# Shaping a Minibinder for TsaE

The target is TsaE from Acidobacteriota, a protein involved in making the tRNA modification threonylcarbamoyladenosine. Its site combines loops with neighboring stretches of strand and helix.

Target sequence, possibly one domain of the protein: MTESETQTTRSEAETGAVGRDVAKTLGSGSVVLLSGDLGVGKTAFVRGMAEGLGIDPADVSSPTFTLVQEYRGGRLPLYHVDLYRLKSIEVPDLGLDEITLAGGVTAIEWPDRLPRPFAGAITVRIEHVDASTRTISIE

Starting binder, with 64 residues and three helices: RLSDEEIIEEYTRVYFRILEKRGISVEDPEVKAERREGRRDLRKMSRRQKERYLRIVRKILARQ

A model of the two together, with the target as the first chain:
Amino acid sequence: MTESETQTTRSEAETGAVGRDVAKTLGSGSVVLLSGDLGVGKTAFVRGMAEGLGIDPADVSSPTFTLVQEYRGGRLPLYHVDLYRLKSIEVPDLGLDEITLAGGVTAIEWPDRLPRPFAGAITVRIEHVDASTRTISIE
Amino acid sequence: RLSDEEIIEEYTRVYFRILEKRGISVEDPEVKAERREGRRDLRKMSRRQKERYLRIVRKILARQ
Repeated sequence: MTESETQTTRSEAETGAVGRDVAKTLGSGSVVLLSGDLGVGKTAFVRGMAEGLGIDPADVSSPTFTLVQEYRGGRLPLYHVDLYRLKSIEVPDLGLDEITLAGGVTAIEWPDRLPRPFAGAITVRIEHVDASTRTISIE
Repeated sequence: RLSDEEIIEEYTRVYFRILEKRGISVEDPEVKAERREGRRDLRKMSRRQKERYLRIVRKILARQ
């Protein structure tokens, strides 16, 4: 069963709600790849994922500077990765293989920087429609 | 041995050295916001985690 689903959201809160619903279904070792332009709602989606795992969504912020952030307090740790500033050759230095094997859920922003795909990863594509409206495709 | 604040300052210095080598201006408003929010996030990390991420950005800089 590999059908993709597309939803329309009309606010950051709605985009977060999609992330929350996705995260409620995830188990340890799950990888979520988040693609979309700057400012489209990727971090709002991750904030929703934190909520769905029972993590305080206020703890979530963009990890562009820190590269990797870890949020705890829910049913699984959430690892939040942002590859925006990295070249593909640099990504292995982050140790993502070790992170995903540690258990928990891993959300990766800007996944086209990955040098190799993650088998079994969930791909989420968020696209602008207008100022407040997005489409979210989940595969 | 560096204090927690010295680790944050060194991480910041290395991160922006990487951006400088790539021609990204530290005067861009988005980059300034990254610095402010990111340093806040670093302060929340354990010392061990801060040291780990400092080693990572140093390794990235060395590739430049």

All structures and binding outcomes here are computed predictions, and none comes from an experiment. Each round makes one or more substitutions in the template, meaning the best design so far, and is judged against it.

## Helix 2 and the target's F65 loop

Problem 1. What does G38I, in the binder's helix 2, do to predicted binding?

Solution. It is expected to hurt greatly, and the template stands. Binder G38 only grazes target F65 and T66, and with isoleucine the complex cannot be modelled reliably. The helix probably passes too close to this loop to leave room for a bulky side chain.

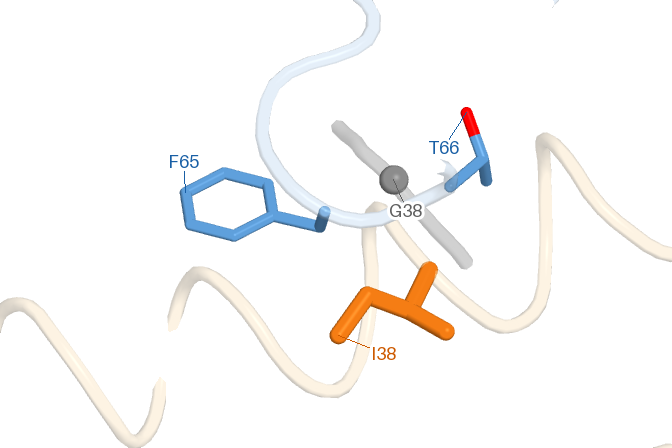
G38I beside target F65 and T66, with the old side chain gray, the new one orange and target residues blue, as in all close-ups. In every panel, a dashed line is a polar contact in that particular model; the text counts only contacts that most of the models share.

Problem 2. How do E30R and D41N, both in helix 2, fare together?

Solution. The pair gives a better predicted binder and enters the template. Binder R30 rests against target L38, which E30 hardly reached. N41 keeps the aspartate's hydrogen bond to target S61 and adds bonds to target Q69 and the S62 backbone, plausibly because an amide can donate as well as accept. Binder E37 also gains contact with target S61 and a bond to the S62 backbone. This round alone cannot apportion the credit.

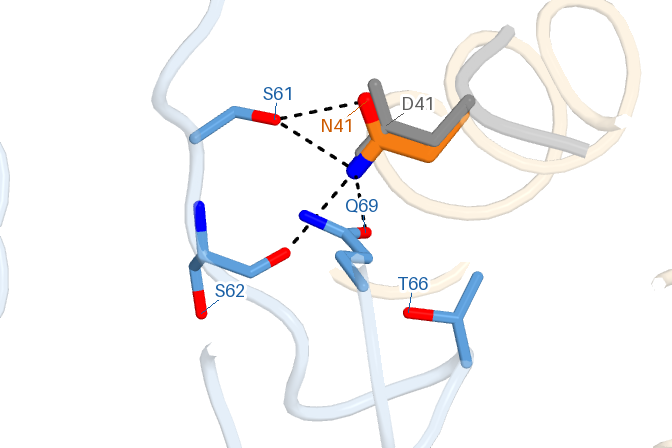
D41N with target S61, S62, T66 and Q69.

## Around target V68 and L38

Problem 3. What follows from Y53L in helix 3?

Solution. Y53L is expected to enhance affinity and is carried forward. The tyrosine lay against target V68, whereas leucine only brushes target T66 and V68, so local contacts do not explain the gain. Binder Y15 gains a hydrogen bond to the target's T64 backbone, suggesting that the smaller residue lets the binder settle differently.

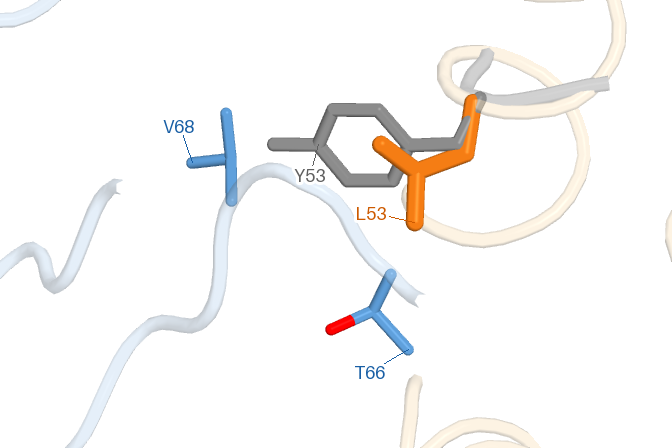
Y53L with target T66 and V68.

Problem 4. How does the design respond to S3T, in the opening loop, with R30E in helix 2?

Solution. It scores about level with the template, and neither substitution is kept. Binder position 3 has no lasting target contact either way, while glutamate at 30 gives up most of the contact with target L38. Since this reversal seems to cost little, D41N probably supplies the gain in round 2.

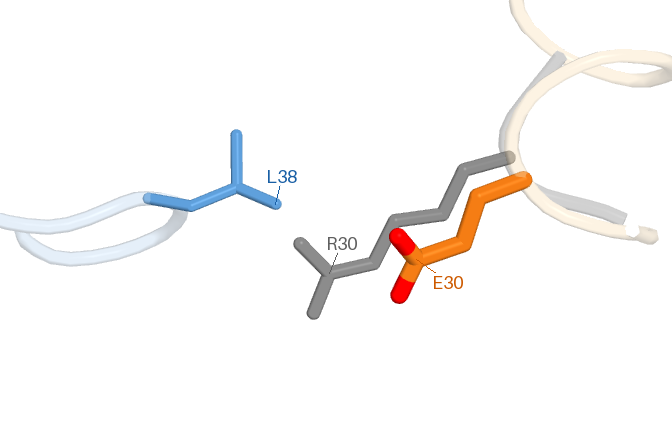
R30E with target L38.

## Facing target T64, F65 and T66

Problem 5. What is the effect of L42Y in helix 2?

Solution. The variant is a poorer predicted binder, so leucine stays. Binder L42 sits against target F65 and T66, but tyrosine keeps only T66. The hydrogen bond from binder Q64 to target E90 also disappears. The long, rigid ring may fit this space less well than leucine does.

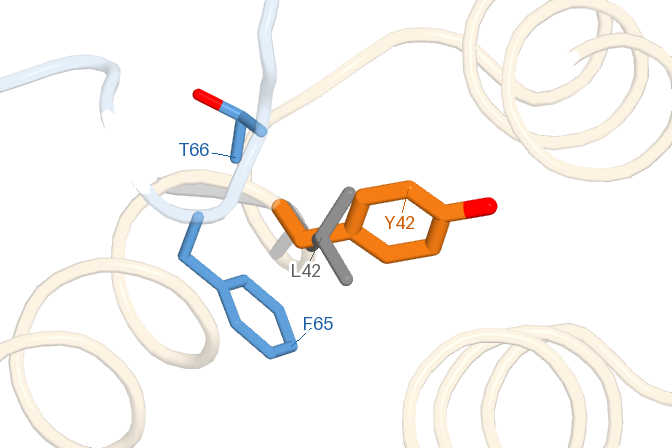
L42Y with target F65 and T66.

Problem 6. Where does E34V, in helix 2, leave the design?

Solution. It scores far below the template and is dropped. Binder E34 lies against target T64 and forms a salt bridge with target R85, and valine trades both for contact with target F65. Binder R30 also loses target L38, and binder E37 its bond to the target's S62 backbone. A nonpolar contact apparently cannot replace the charge pair.

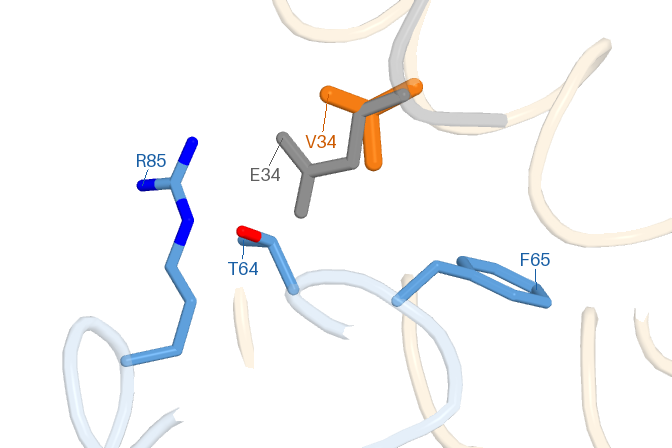
E34V with target T64, F65 and R85.

Problem 7. What happens when L42V in helix 2 accompanies K59R in helix 3?

Solution. Together they are expected to reduce affinity sharply, and both are discarded. Valine loses target F65 and scarcely reaches T66. Arginine retains lysine's contact with target D93 and adds a hydrogen bond to its backbone. Binder T12 and F16 lose target F65, and binder Y15 its bond to target T64, although binder Y11 and I18 gain contacts. Valine may be too short to support the packing around F65, but its effect is not isolated.

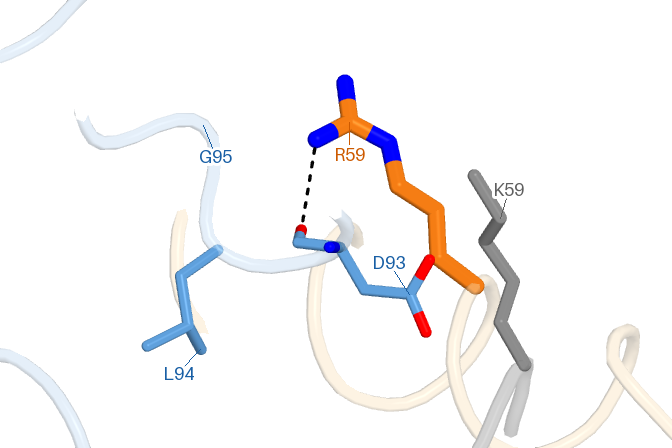
K59R with target D93, L94 and G95.

## Target S61, S62 and D93

Problem 8. What comes of the charge reversal E37R in helix 2?

Solution. Predicted binding is essentially unchanged, and the template keeps glutamate. Binder E37 touches target S61 and hydrogen-bonds to the S62 backbone. Arginine lies along both serines without that bond, and binder R30 loses target L38. The serines are uncharged, which may explain why either charge is tolerated.

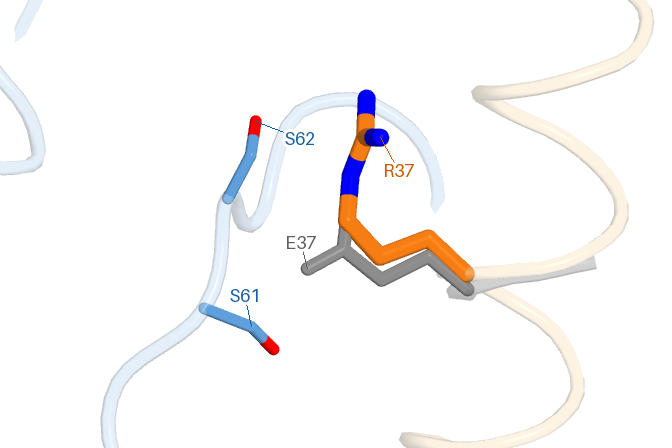
E37R with target S61 and S62.

Problem 9. How does R63Q, near the end of helix 3, compare with the template?

Solution. The two score about the same, so arginine remains. Binder R63 forms a salt bridge with target D93, which glutamine only skims. This bridge seems to add little, perhaps because water competes well for charges at a helix end.

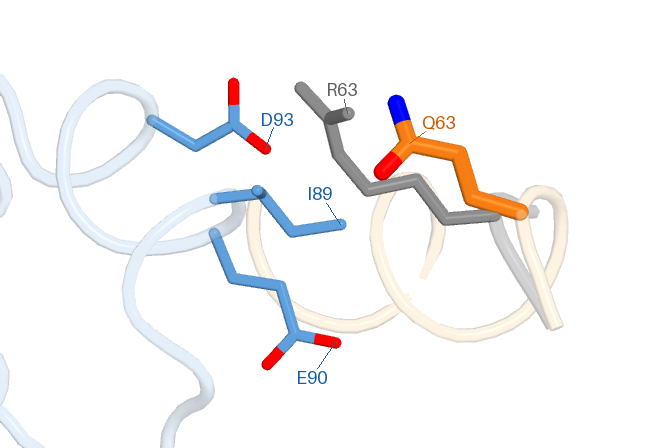
R63Q with target I89, E90 and D93.

## From target F65 to R85 and E90

Problem 10. What results from combining L42Y in helix 2 with K59R in helix 3?

Solution. The combination is expected to hurt and is set aside. Tyrosine again keeps target T66 but loses F65, while arginine touches target D93 much as lysine does. Target F65 gains binder R35 as a neighbor and loses binder F16. The outcome resembles L42Y alone, suggesting that K59R matters little and that position 42 also lies behind the loss in round 7.

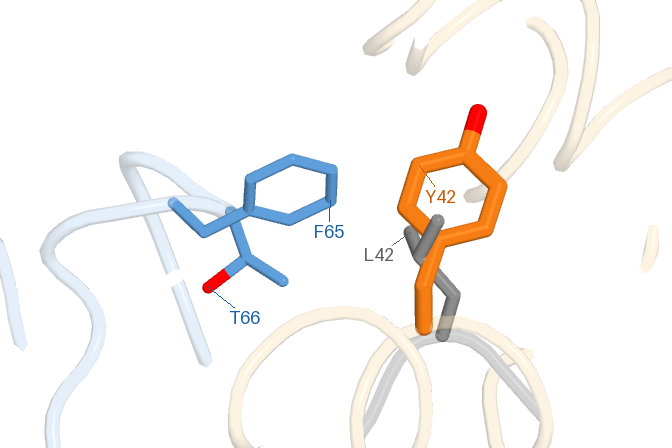
L42Y with target F65 and T66.

Problem 11. Does L19I, in helix 1, alter predicted affinity?

Solution. It makes no appreciable difference and is not adopted. In this template leucine has only glancing contact with target R85, as does isoleucine, so the branching seems unimportant. Binder Q64 loses its hydrogen bond to target E90 at no evident cost.

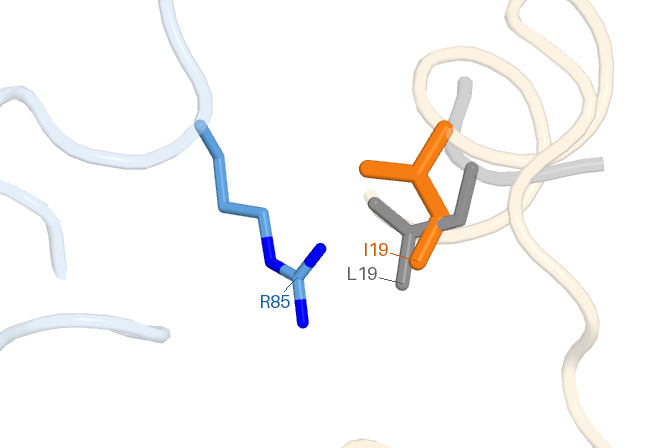
L19I with target R85.

Problem 12. How do E34P in helix 2 and I60V in helix 3 perform?

Solution. They make a much poorer predicted binder, leaving the template unchanged. Proline gives up glutamate's contacts with target T64 and R85, and binder E37 loses its bond to the target's S62 backbone. Valine at 60 still meets target E90, as isoleucine does. The missing salt bridge and proline's tendency to disrupt helices are likely causes, though I60V may contribute.

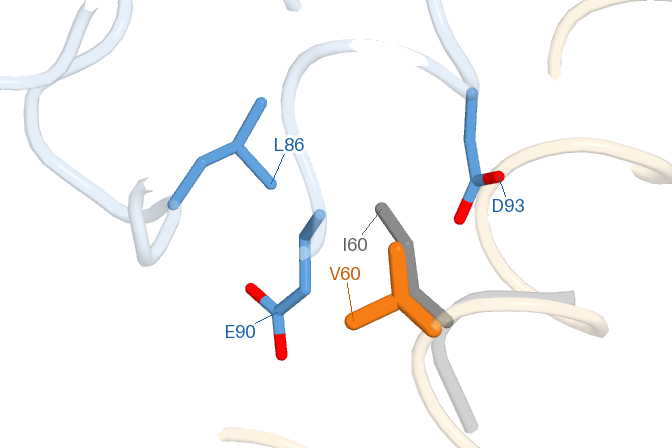
I60V with target L86, E90 and D93.

Problem 13. What does R22H, in helix 1, do?

Solution. R22H is expected to help and joins the template. Arginine forms a salt bridge with target E90 but brings its positive charge close to target K87. Histidine preserves the contact with K87 and the hydrogen bond to the target's R85 backbone, and it both touches and hydrogen-bonds to E90. Being mostly neutral, it plausibly relieves the repulsion. Binder Y15 also gains target L67 and R85, and binder R35 gains target F65, while binder Q64 loses its bond to E90.

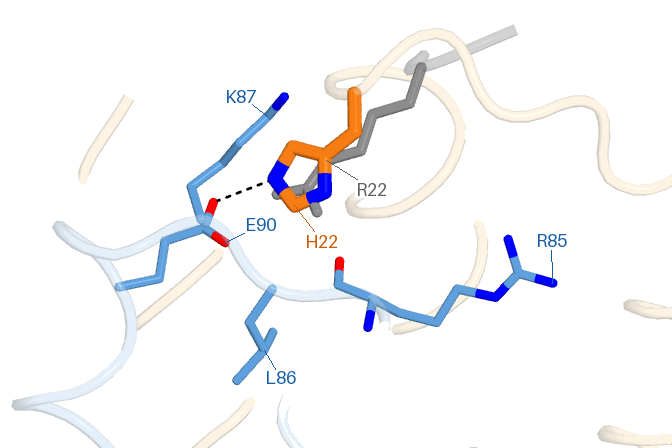
R22H with target R85, L86, K87 and E90.

## Along the target's S61 to L67 loop

Problem 14. What is the outcome of Y15M in helix 1 with R39V in helix 2?

Solution. The pair is predicted to be roughly neutral and is not retained. Methionine keeps tyrosine's contacts with target F65 and L67, but loses target R85 and the bond to the T64 backbone. Valine lacks arginine's contact with F65, and binder H22 no longer rests on target E90. The contacts do not explain why these losses cost so little, though the remaining nonpolar packing may suffice.

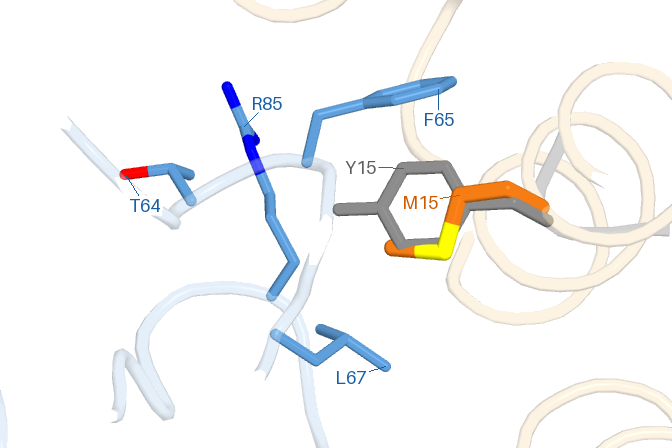
Y15M with target T64, F65, L67 and R85.

Problem 15. How does helix 2 take E34A together with E37I?

Solution. This variant scores below the template, so both glutamates stay. Alanine still touches target T64 but cannot pair with target R85. Isoleucine loses the bond to the target's S62 backbone and only brushes S61 and S62. Binder Y15 and H22 shed some packing too. The substitutions are not separated, but every replacement of binder E34 loses the salt bridge and lowers predicted affinity. Alanine's good fit to helices may explain the smaller loss than with valine or proline.

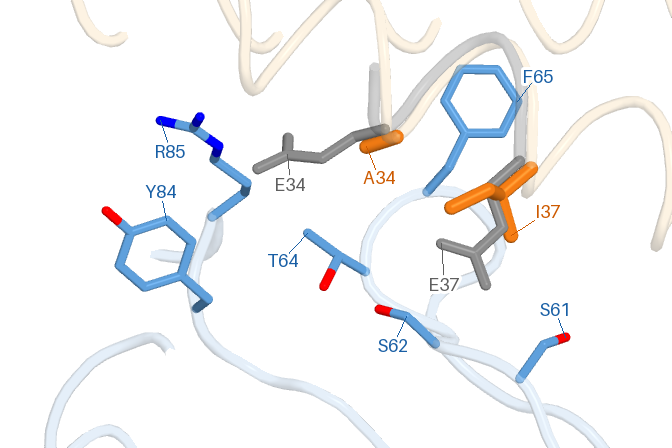
E34A and E37I with target S61, S62, T64, F65, Y84 and R85.

Problem 16. What is predicted for G38Y in helix 2?

Solution. It is expected to reduce affinity severely, and glycine stays. Glycine's faint contact with target F65 and T66 gives way to a model with no dependable placement of the binder. As with isoleucine, crowding against the loop is the likely reason.

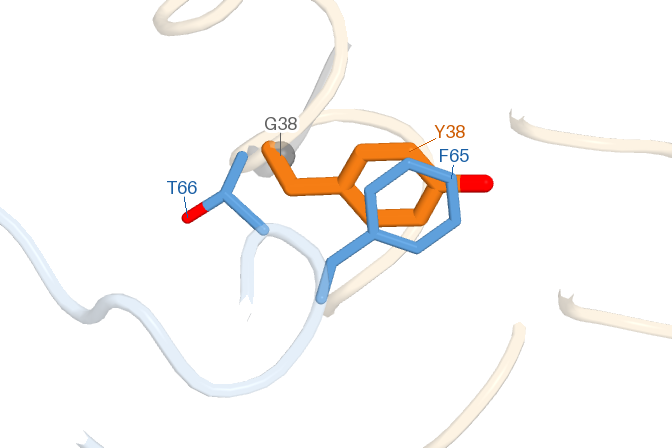
G38Y, laid onto the earlier design's pose, with target F65 and T66.

## The whole interface

The best design carries R22H, E30R, D41N and Y53L. It is a far better predicted binder than the starting design, and its interface is modelled with confidence.

Final sequence: RLSDEEIIEEYTRVYFRILEKHGISVEDPRVKAERREGRRNLRKMSRRQKERLLRIVRKILARQ

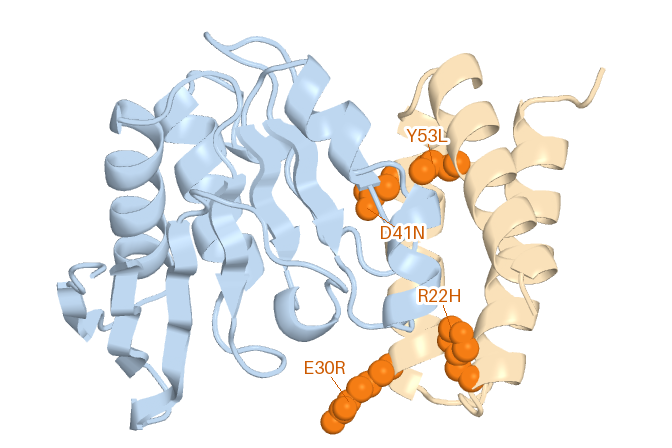
The whole final complex, with the target pale blue, the binder pale orange and side chains that differ from the start as orange spheres.

The predictions favor a close fit around the target's F65 loop. On the binder, that means glycine at 38 and leucine at 42, alongside Y11, T12 and Y15 from helix 1. Binder Y11 hydrogen-bonds to the loop's backbone, although no round tests its importance. At binder position 53, leucine is preferred to tyrosine despite making less contact.

The favored polar residues match their partners on the target: glutamate at binder position 34 for target R85, histidine at 22 beside target K87 and E90, and probably asparagine at 41 for target S61, S62 and Q69. Binder positions 19, 37 and 63 tolerate the single substitutions tried, and 3, 15, 30 and 39 tolerate paired ones, so a visible contact need not be an essential one.

The predictions argue against bulk at binder position 38, tyrosine and probably valine at 42, any loss of the acidic side chain at 34, and, by inference, a positive charge at 22 next to target K87.